The binder in this study covers a stretch of the N-terminal helix of a bacterial 5-formyltetrahydrofolate cyclo-ligase and reaches onto neighboring loops. All structures and binding outcomes here are computational predictions, not experimental measurements.

Target sequence: MSPSKMEMRIHVKSMFSLMTKETLLEKSEGLSARLLEFVAGFQEGLTVGAYYPSKDEALWFINWDVNKVRLAFPRIGFDSMKFILSSLDELKEWSEGGISFKAPPEGNPQVTPDVLLIPGRAFKVEGDRLGRGKGFFDKYLADFKGTKIGICFDFQIFENIPLEPHDQPMDYVVTEKRILKME

Starting binder: EVVRLRSVTLEEAERLLDGREVIRSPRDPGVYAIELDAPLPDGRRVRLTIVIVTYEDDGETRVLVFVAEVELQ

Backbone model:
């Protein structure tokens, strides 16, 4: 029996709500170290498109050497999402259409990332993703040609999740415990 | 990891919690966890972590129960 999208979101939110801050940090440090080692194996000069984690997401950036990674973060407009070169420290609070998020300064250069770090509520072992529910990443991913890396804690990986046929699968999923590779 | 989701009544959830030591969510007062010891059919024993979630839907309080963790003893 497969859970509904609502039941899955309640499940995941509840798991996060049971965590202490100490446990969240501990799991995040494990994930962060694994992710950094993984992306360091790509090539020099890569731009990694990332996101600022919500309270119910892993802190993938913990202990990253900011001088070793070229990062870009999304700026969401009315009809589009664009990636802008930025450090975590440059991100500022923004509101658009009643949604608050952290975004890079408009004056920084726009880029197309080589690798995308992609949040989600749940992932299948095959790489399918249940997103945050706003669809911004799904729209961007439709034309994205680079490497897609789903980021989650291991408890967010399920055998079955409710999906739409148009959803774009990840190339990899990285957790605090493992790296899952699709083909 | 097998995840089971099951709707139960509020009374059924209260009976499940009755007399047990409950782990309460520091952030969400409607979320609880308990730990149970259970036998497997093959005679091995496991420690189960069961999560109970209460929430509002259409003006009614609903309860979901799922197994979050299974640990061999």

At the start, the binder's strands lie against target I10, H11, S14, M15 and L18, one binder loop meets target S17, and the binder's N-terminus touches target F158. Substitutions always refer to the binder. Each variant is made from, and compared with, the current lead, initially the starting design.

Problem. What follows from R27S + A33N, in a loop and strand 2 respectively?

Solution. The pair is expected to hurt binding. Binder R27 hydrogen-bonds to the target F16 backbone and forms a salt bridge with D56, while binder A33 rests on target L18. Serine lacks arginine's reach and charge, and asparagine puts a polar group beside a leucine. Either could be responsible, and the variant has no reliable pose to inspect.

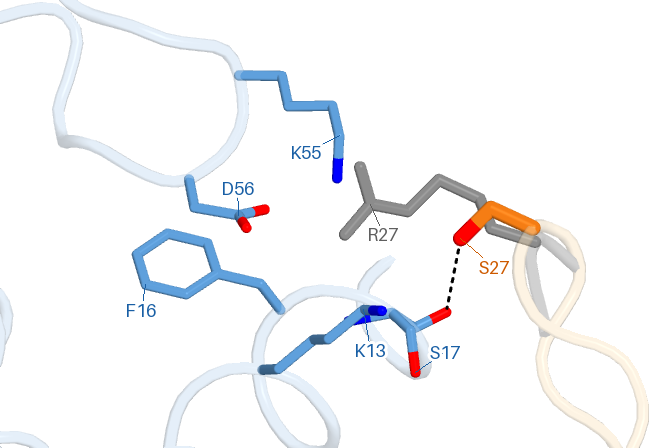
R27S near target F16, S17, K55 and D56, with the old side chain gray, the new one orange and target residues blue. These views use one predicted model apiece and draw its polar contacts as dashes; the text counts only contacts that most of the models share.

Problem. How does F66Q, in strand 4, fare?

Solution. Predicted affinity is lower. Binder F66 lies against target H11 and M15, and with glutamine the model finds no dependable placement. A polar amide is probably a poor replacement for nonpolar packing here.

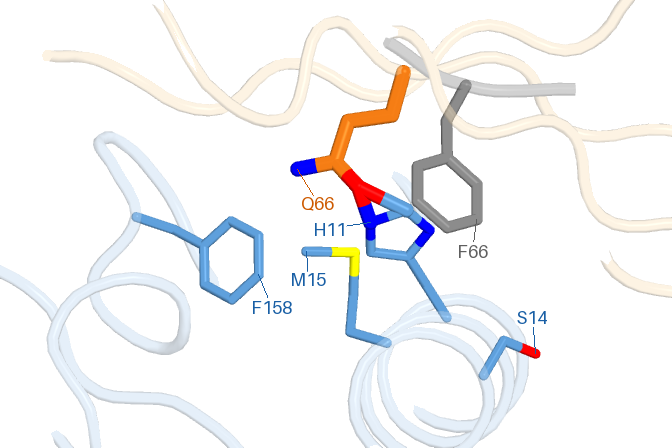
F66Q with target H11, S14, M15 and F158.

Problem. What about A33V + F66Y, in strands 2 and 4?

Solution. The combination is disfavored by the calculation. Valine adds bulk where alanine meets target L18, and tyrosine adds a hydroxyl to the ring beside target H11 and M15. The pose becomes uncertain, and the two effects cannot be separated.

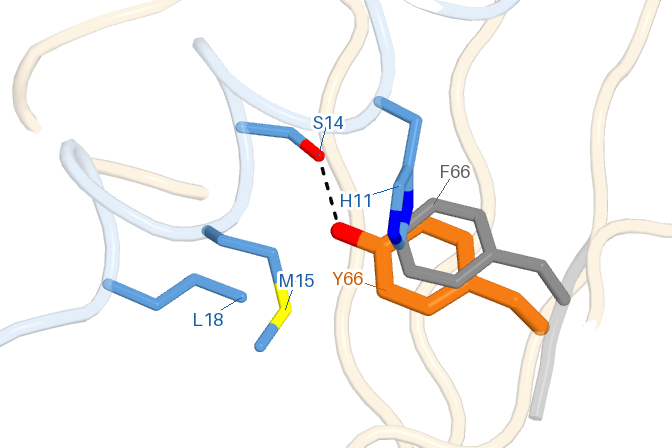
F66Y with target H11, S14, M15 and L18.

Problem. What does F66L do in strand 4?

Solution. It is predicted to improve binding greatly and becomes the current lead. Leucine keeps target H11 and trades M15 for E7. The binder's N-terminus gains a backbone hydrogen bond from E1 to target R178, with V2 now touching target F158 and V3 touching F155. Binder L5, V51 and Y55 lose contacts with target E7, L18 and I10, respectively. A smaller side chain that is still hydrophobic may let the whole binder settle differently.

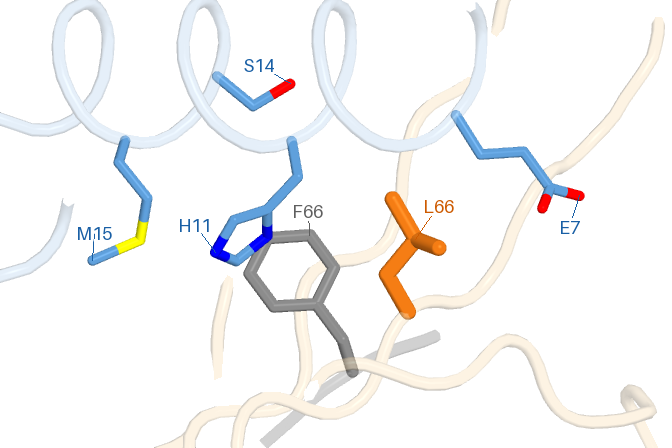
F66L with target E7, H11, S14 and M15.

Problem. How does R27L + V53N, in a loop and strand 3, compare?

Solution. It is predicted to be severely damaging. Leucine cannot keep binder R27's salt bridge to target D56, and asparagine replaces the valine lying against target I10 with a polar group. No trustworthy pose emerges, and either mismatch could contribute.

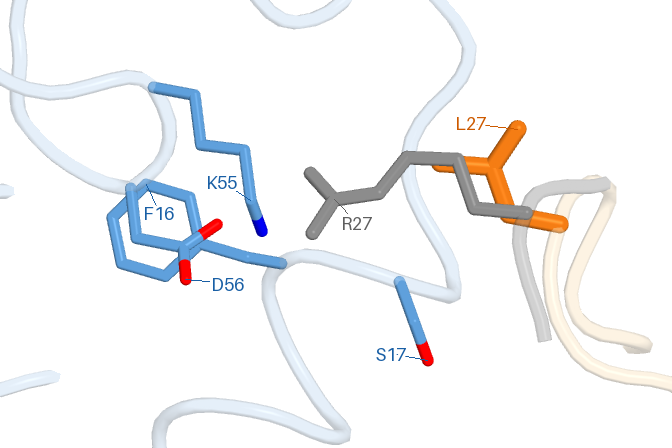
R27L with target F16, S17, K55 and D56.

Problem. What is the effect of the loop substitution I23R?

Solution. Predicted affinity is much lower, and the binder's placement is uncertain. Binder I23 only grazes target L18, so lost contact hardly explains the result. A long, charged side chain may be unwelcome near that leucine, or may disturb the binder's own loop.

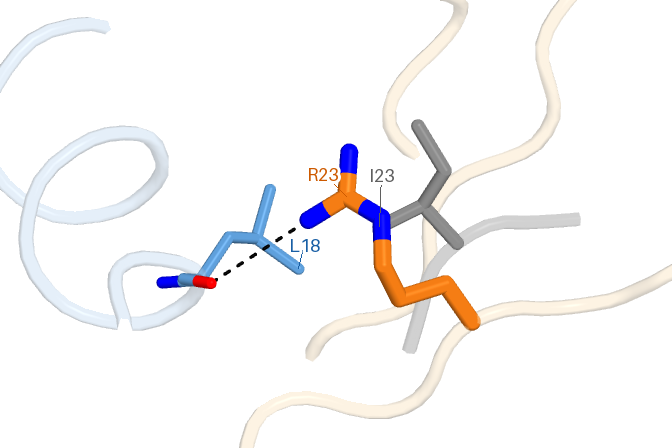
I23R beside target L18.

Problem. What happens with R4V, in strand 1?

Solution. It is expected to hurt badly. Binder R4 lies along target E159 and forms a salt bridge with it. Valine is short and neutral, so losing that pairing plausibly explains why the model cannot settle on a pose.

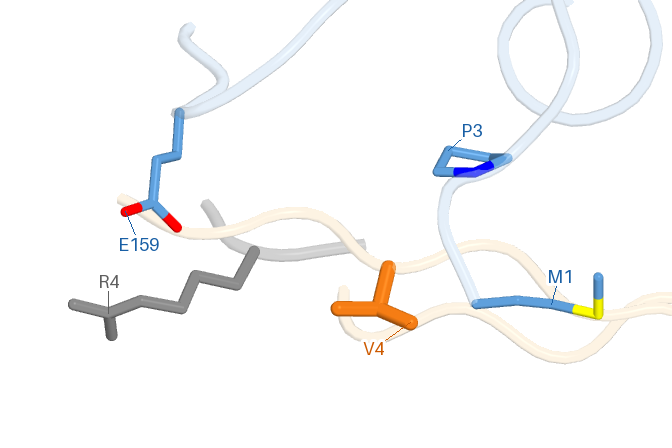
R4V laid onto the earlier design's pose, with target M1, P3 and E159.

Problem. How does A33V fare alone in strand 2?

Solution. It is strongly disfavored by the calculation and yields no convincing pose. Binder A33 already reaches target L18, and a branched side chain may crowd that contact. Limited room would also fit both earlier pairs that enlarged this residue.

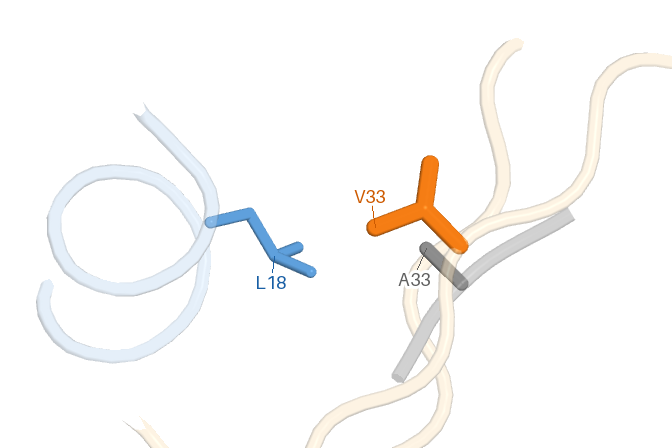
A33V laid onto the earlier design's pose, beside target L18.

Problem. What does V3F do in the N-terminal loop?

Solution. On this lead it is predicted to impair binding sharply. Binder V3 touches target F155, I157 and F158, and its backbone hydrogen-bonds with those of I157 and E159. A ring might seem suited to such hydrophobic neighbors, yet the pose becomes unreliable. The contacts do not reveal why.

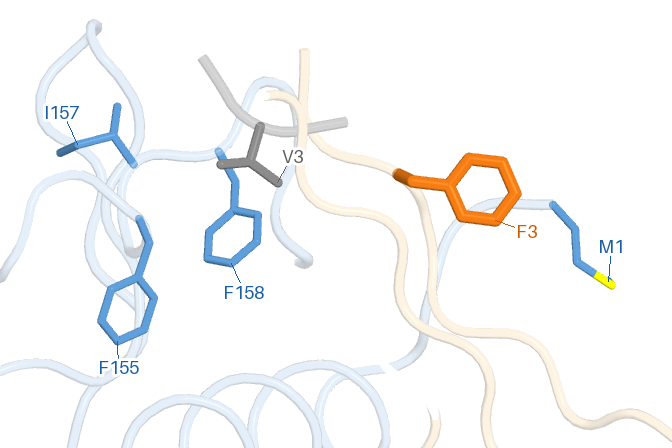
V3F laid onto the earlier design's pose, with target M1, F155, I157 and F158.

Problem. And L64Y, in strand 4?

Solution. Predicted affinity is far lower. Binder L64 sits against target E7 and I10, whereas the tyrosine variant has no well-defined placement. A larger, rigid ring with a polar tip may fit poorly against the helix.

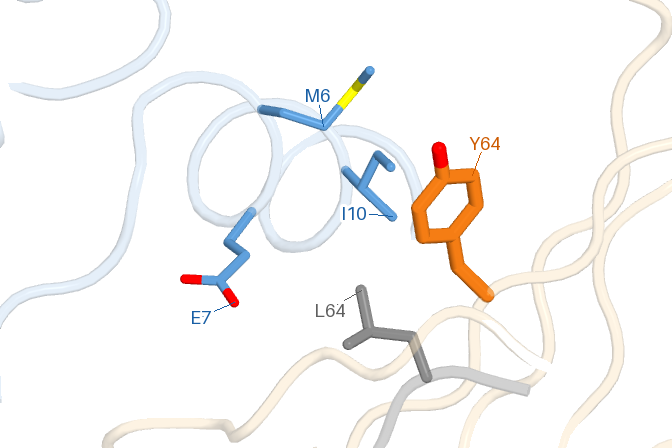
L64Y with target M6, E7 and I10.

Problem. What results from S7V, in strand 1?

Solution. It is predicted to be advantageous and becomes the current lead. Serine only brushes target M1 and E7, while valine packs against target P3 and makes a backbone hydrogen bond with target M1. Valine suits strands, so it may both steady the backbone and supply nonpolar surface. Elsewhere, binder R27 shifts its hydrogen bond from the target K55 backbone to that of F16, and binder T49 loses contact with target M15.

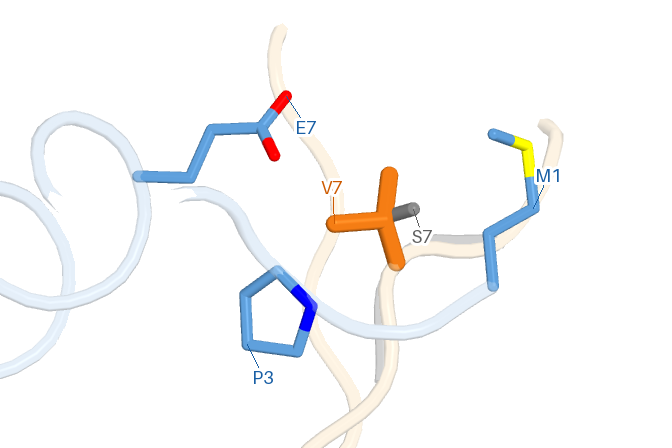
S7V with target M1, P3 and E7.

Problem. How does E1M + V3F, both in the N-terminal loop, fare?

Solution. The pair is expected to help and is carried forward as the current lead. Methionine keeps the backbone hydrogen bond to target R178 and removes a likely repulsion from target D154, at the cost of a salt bridge to K177. Binder F3 keeps valine's contacts with target F155 and F158 and its backbone bonds to I157 and E159.

Binder L5 gains a backbone hydrogen bond to target N160, and binder V7 now touches target E7. Binder R27 gains a bond to the target M19 backbone while leaving both D56 and the like-charged K55. Neither substitution can be credited alone. Because V3F was disfavored earlier, its effect seems to depend on context, perhaps on E1M, S7V or both.

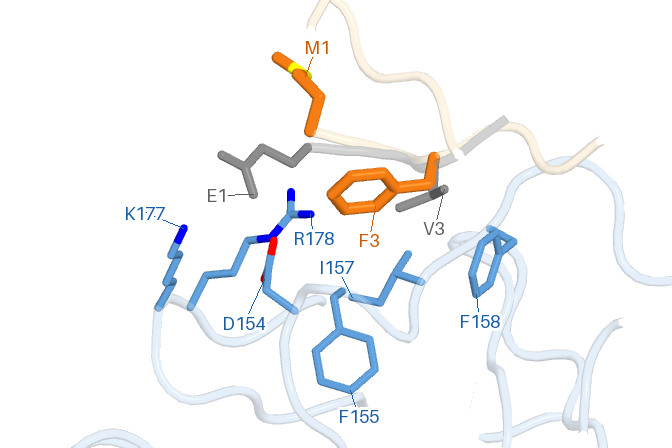
E1M + V3F with target D154, F155, I157, F158, K177 and R178.

Problem. What does V2A do in the same loop?

Solution. It is predicted to be tolerated, with no clear gain, so the current lead keeps valine. Alanine touches the same target residues, I157, F158 and E159, suggesting that valine's extra methyl groups add little.

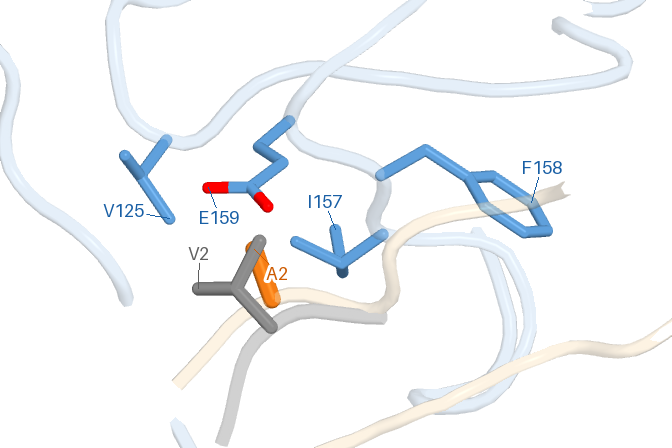
V2A with target V125, I157, F158 and E159.

Problem. What is the effect of V53P, in strand 3?

Solution. It is predicted to be highly damaging. Valine rests on target I10, but proline makes no lasting target contact. Binder R4 also loses its packing on target E159, and binder L66 its packing on E7, although R27 regains the salt bridge to target D56. Proline lacks a backbone NH and probably distorts the strand.

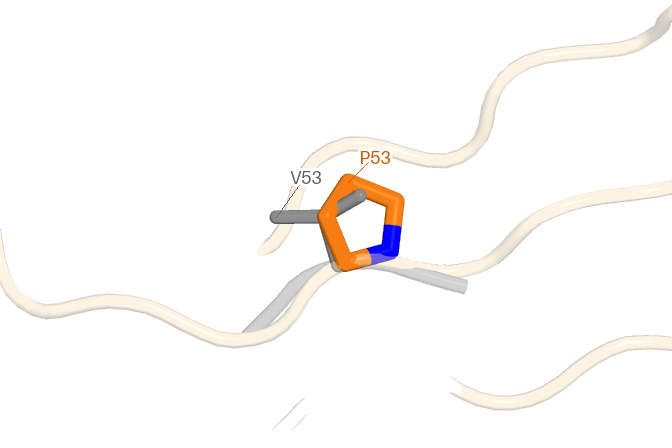
V53P, with the old binder laid onto the new pose and no target residue close enough to draw.

Problem. How does F3W, in the N-terminal loop, compare?

Solution. Predicted affinity is about the same, and the current lead stays. Tryptophan retains the packing on target F155 and F158 and the backbone bonds to I157 and E159. There appears to be room for the larger ring, but no reward for it.

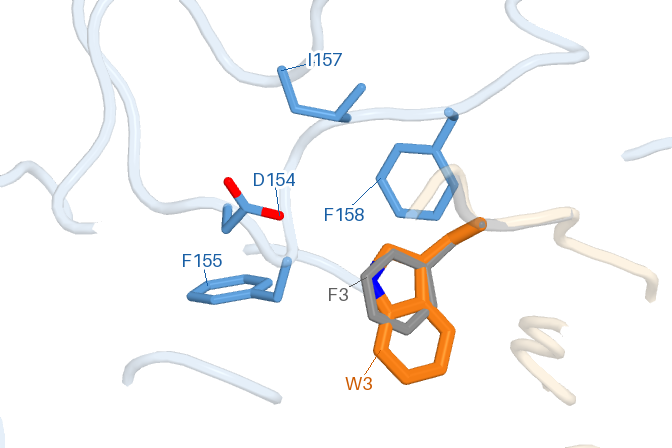
F3W with target D154, F155, I157 and F158.

The best design overall carries E1M + V3F + S7V + F66L. Its predicted binding is far better than that of the start, and its interface is modeled with confidence.

Final binder: MVFRLRVVTLEEAERLLDGREVIRSPRDPGVYAIELDAPLPDGRRVRLTIVIVTYEDDGETRVLVLVAEVELQ

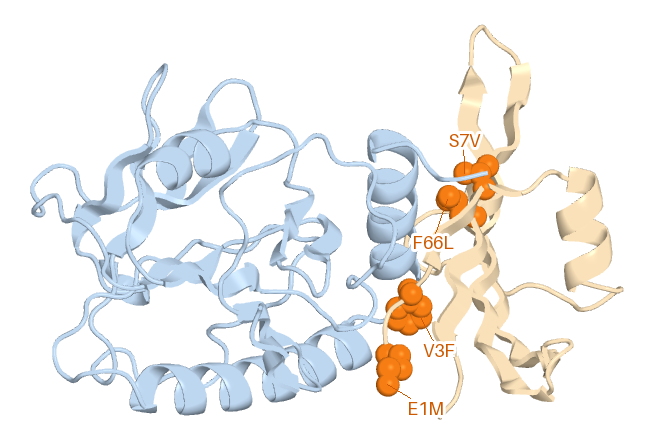
The whole final complex, with the target pale blue, the binder pale orange and side chains that differ from the start as orange spheres.

Against the target's helix, the predictions favor modest nonpolar side chains: leucine at binder positions 66 and 64 facing target E7, H11 and I10, valine at 53 on I10, and alanine at 33 on L18. Binder I23 is worth keeping, as is R27, which hydrogen-bonds to the target backbone at the helix's end, although it was never changed alone.

At the binder's N-terminus, they favor backbone hydrogen bonds to target I157, E159 and N160, arginine at 4 for target E159, and valine at 7 against target P3. Position 3 needs a hydrophobic side chain for target F155 and F158, with aromatics tolerated in designs that also carry methionine at 1 and valine at 7. Position 2 accepts valine or alanine.

The calculations argue against polar replacements on the helix-facing strands, extra bulk at 33 or 64, arginine at 23, proline at 53 and removal of the charge at 4.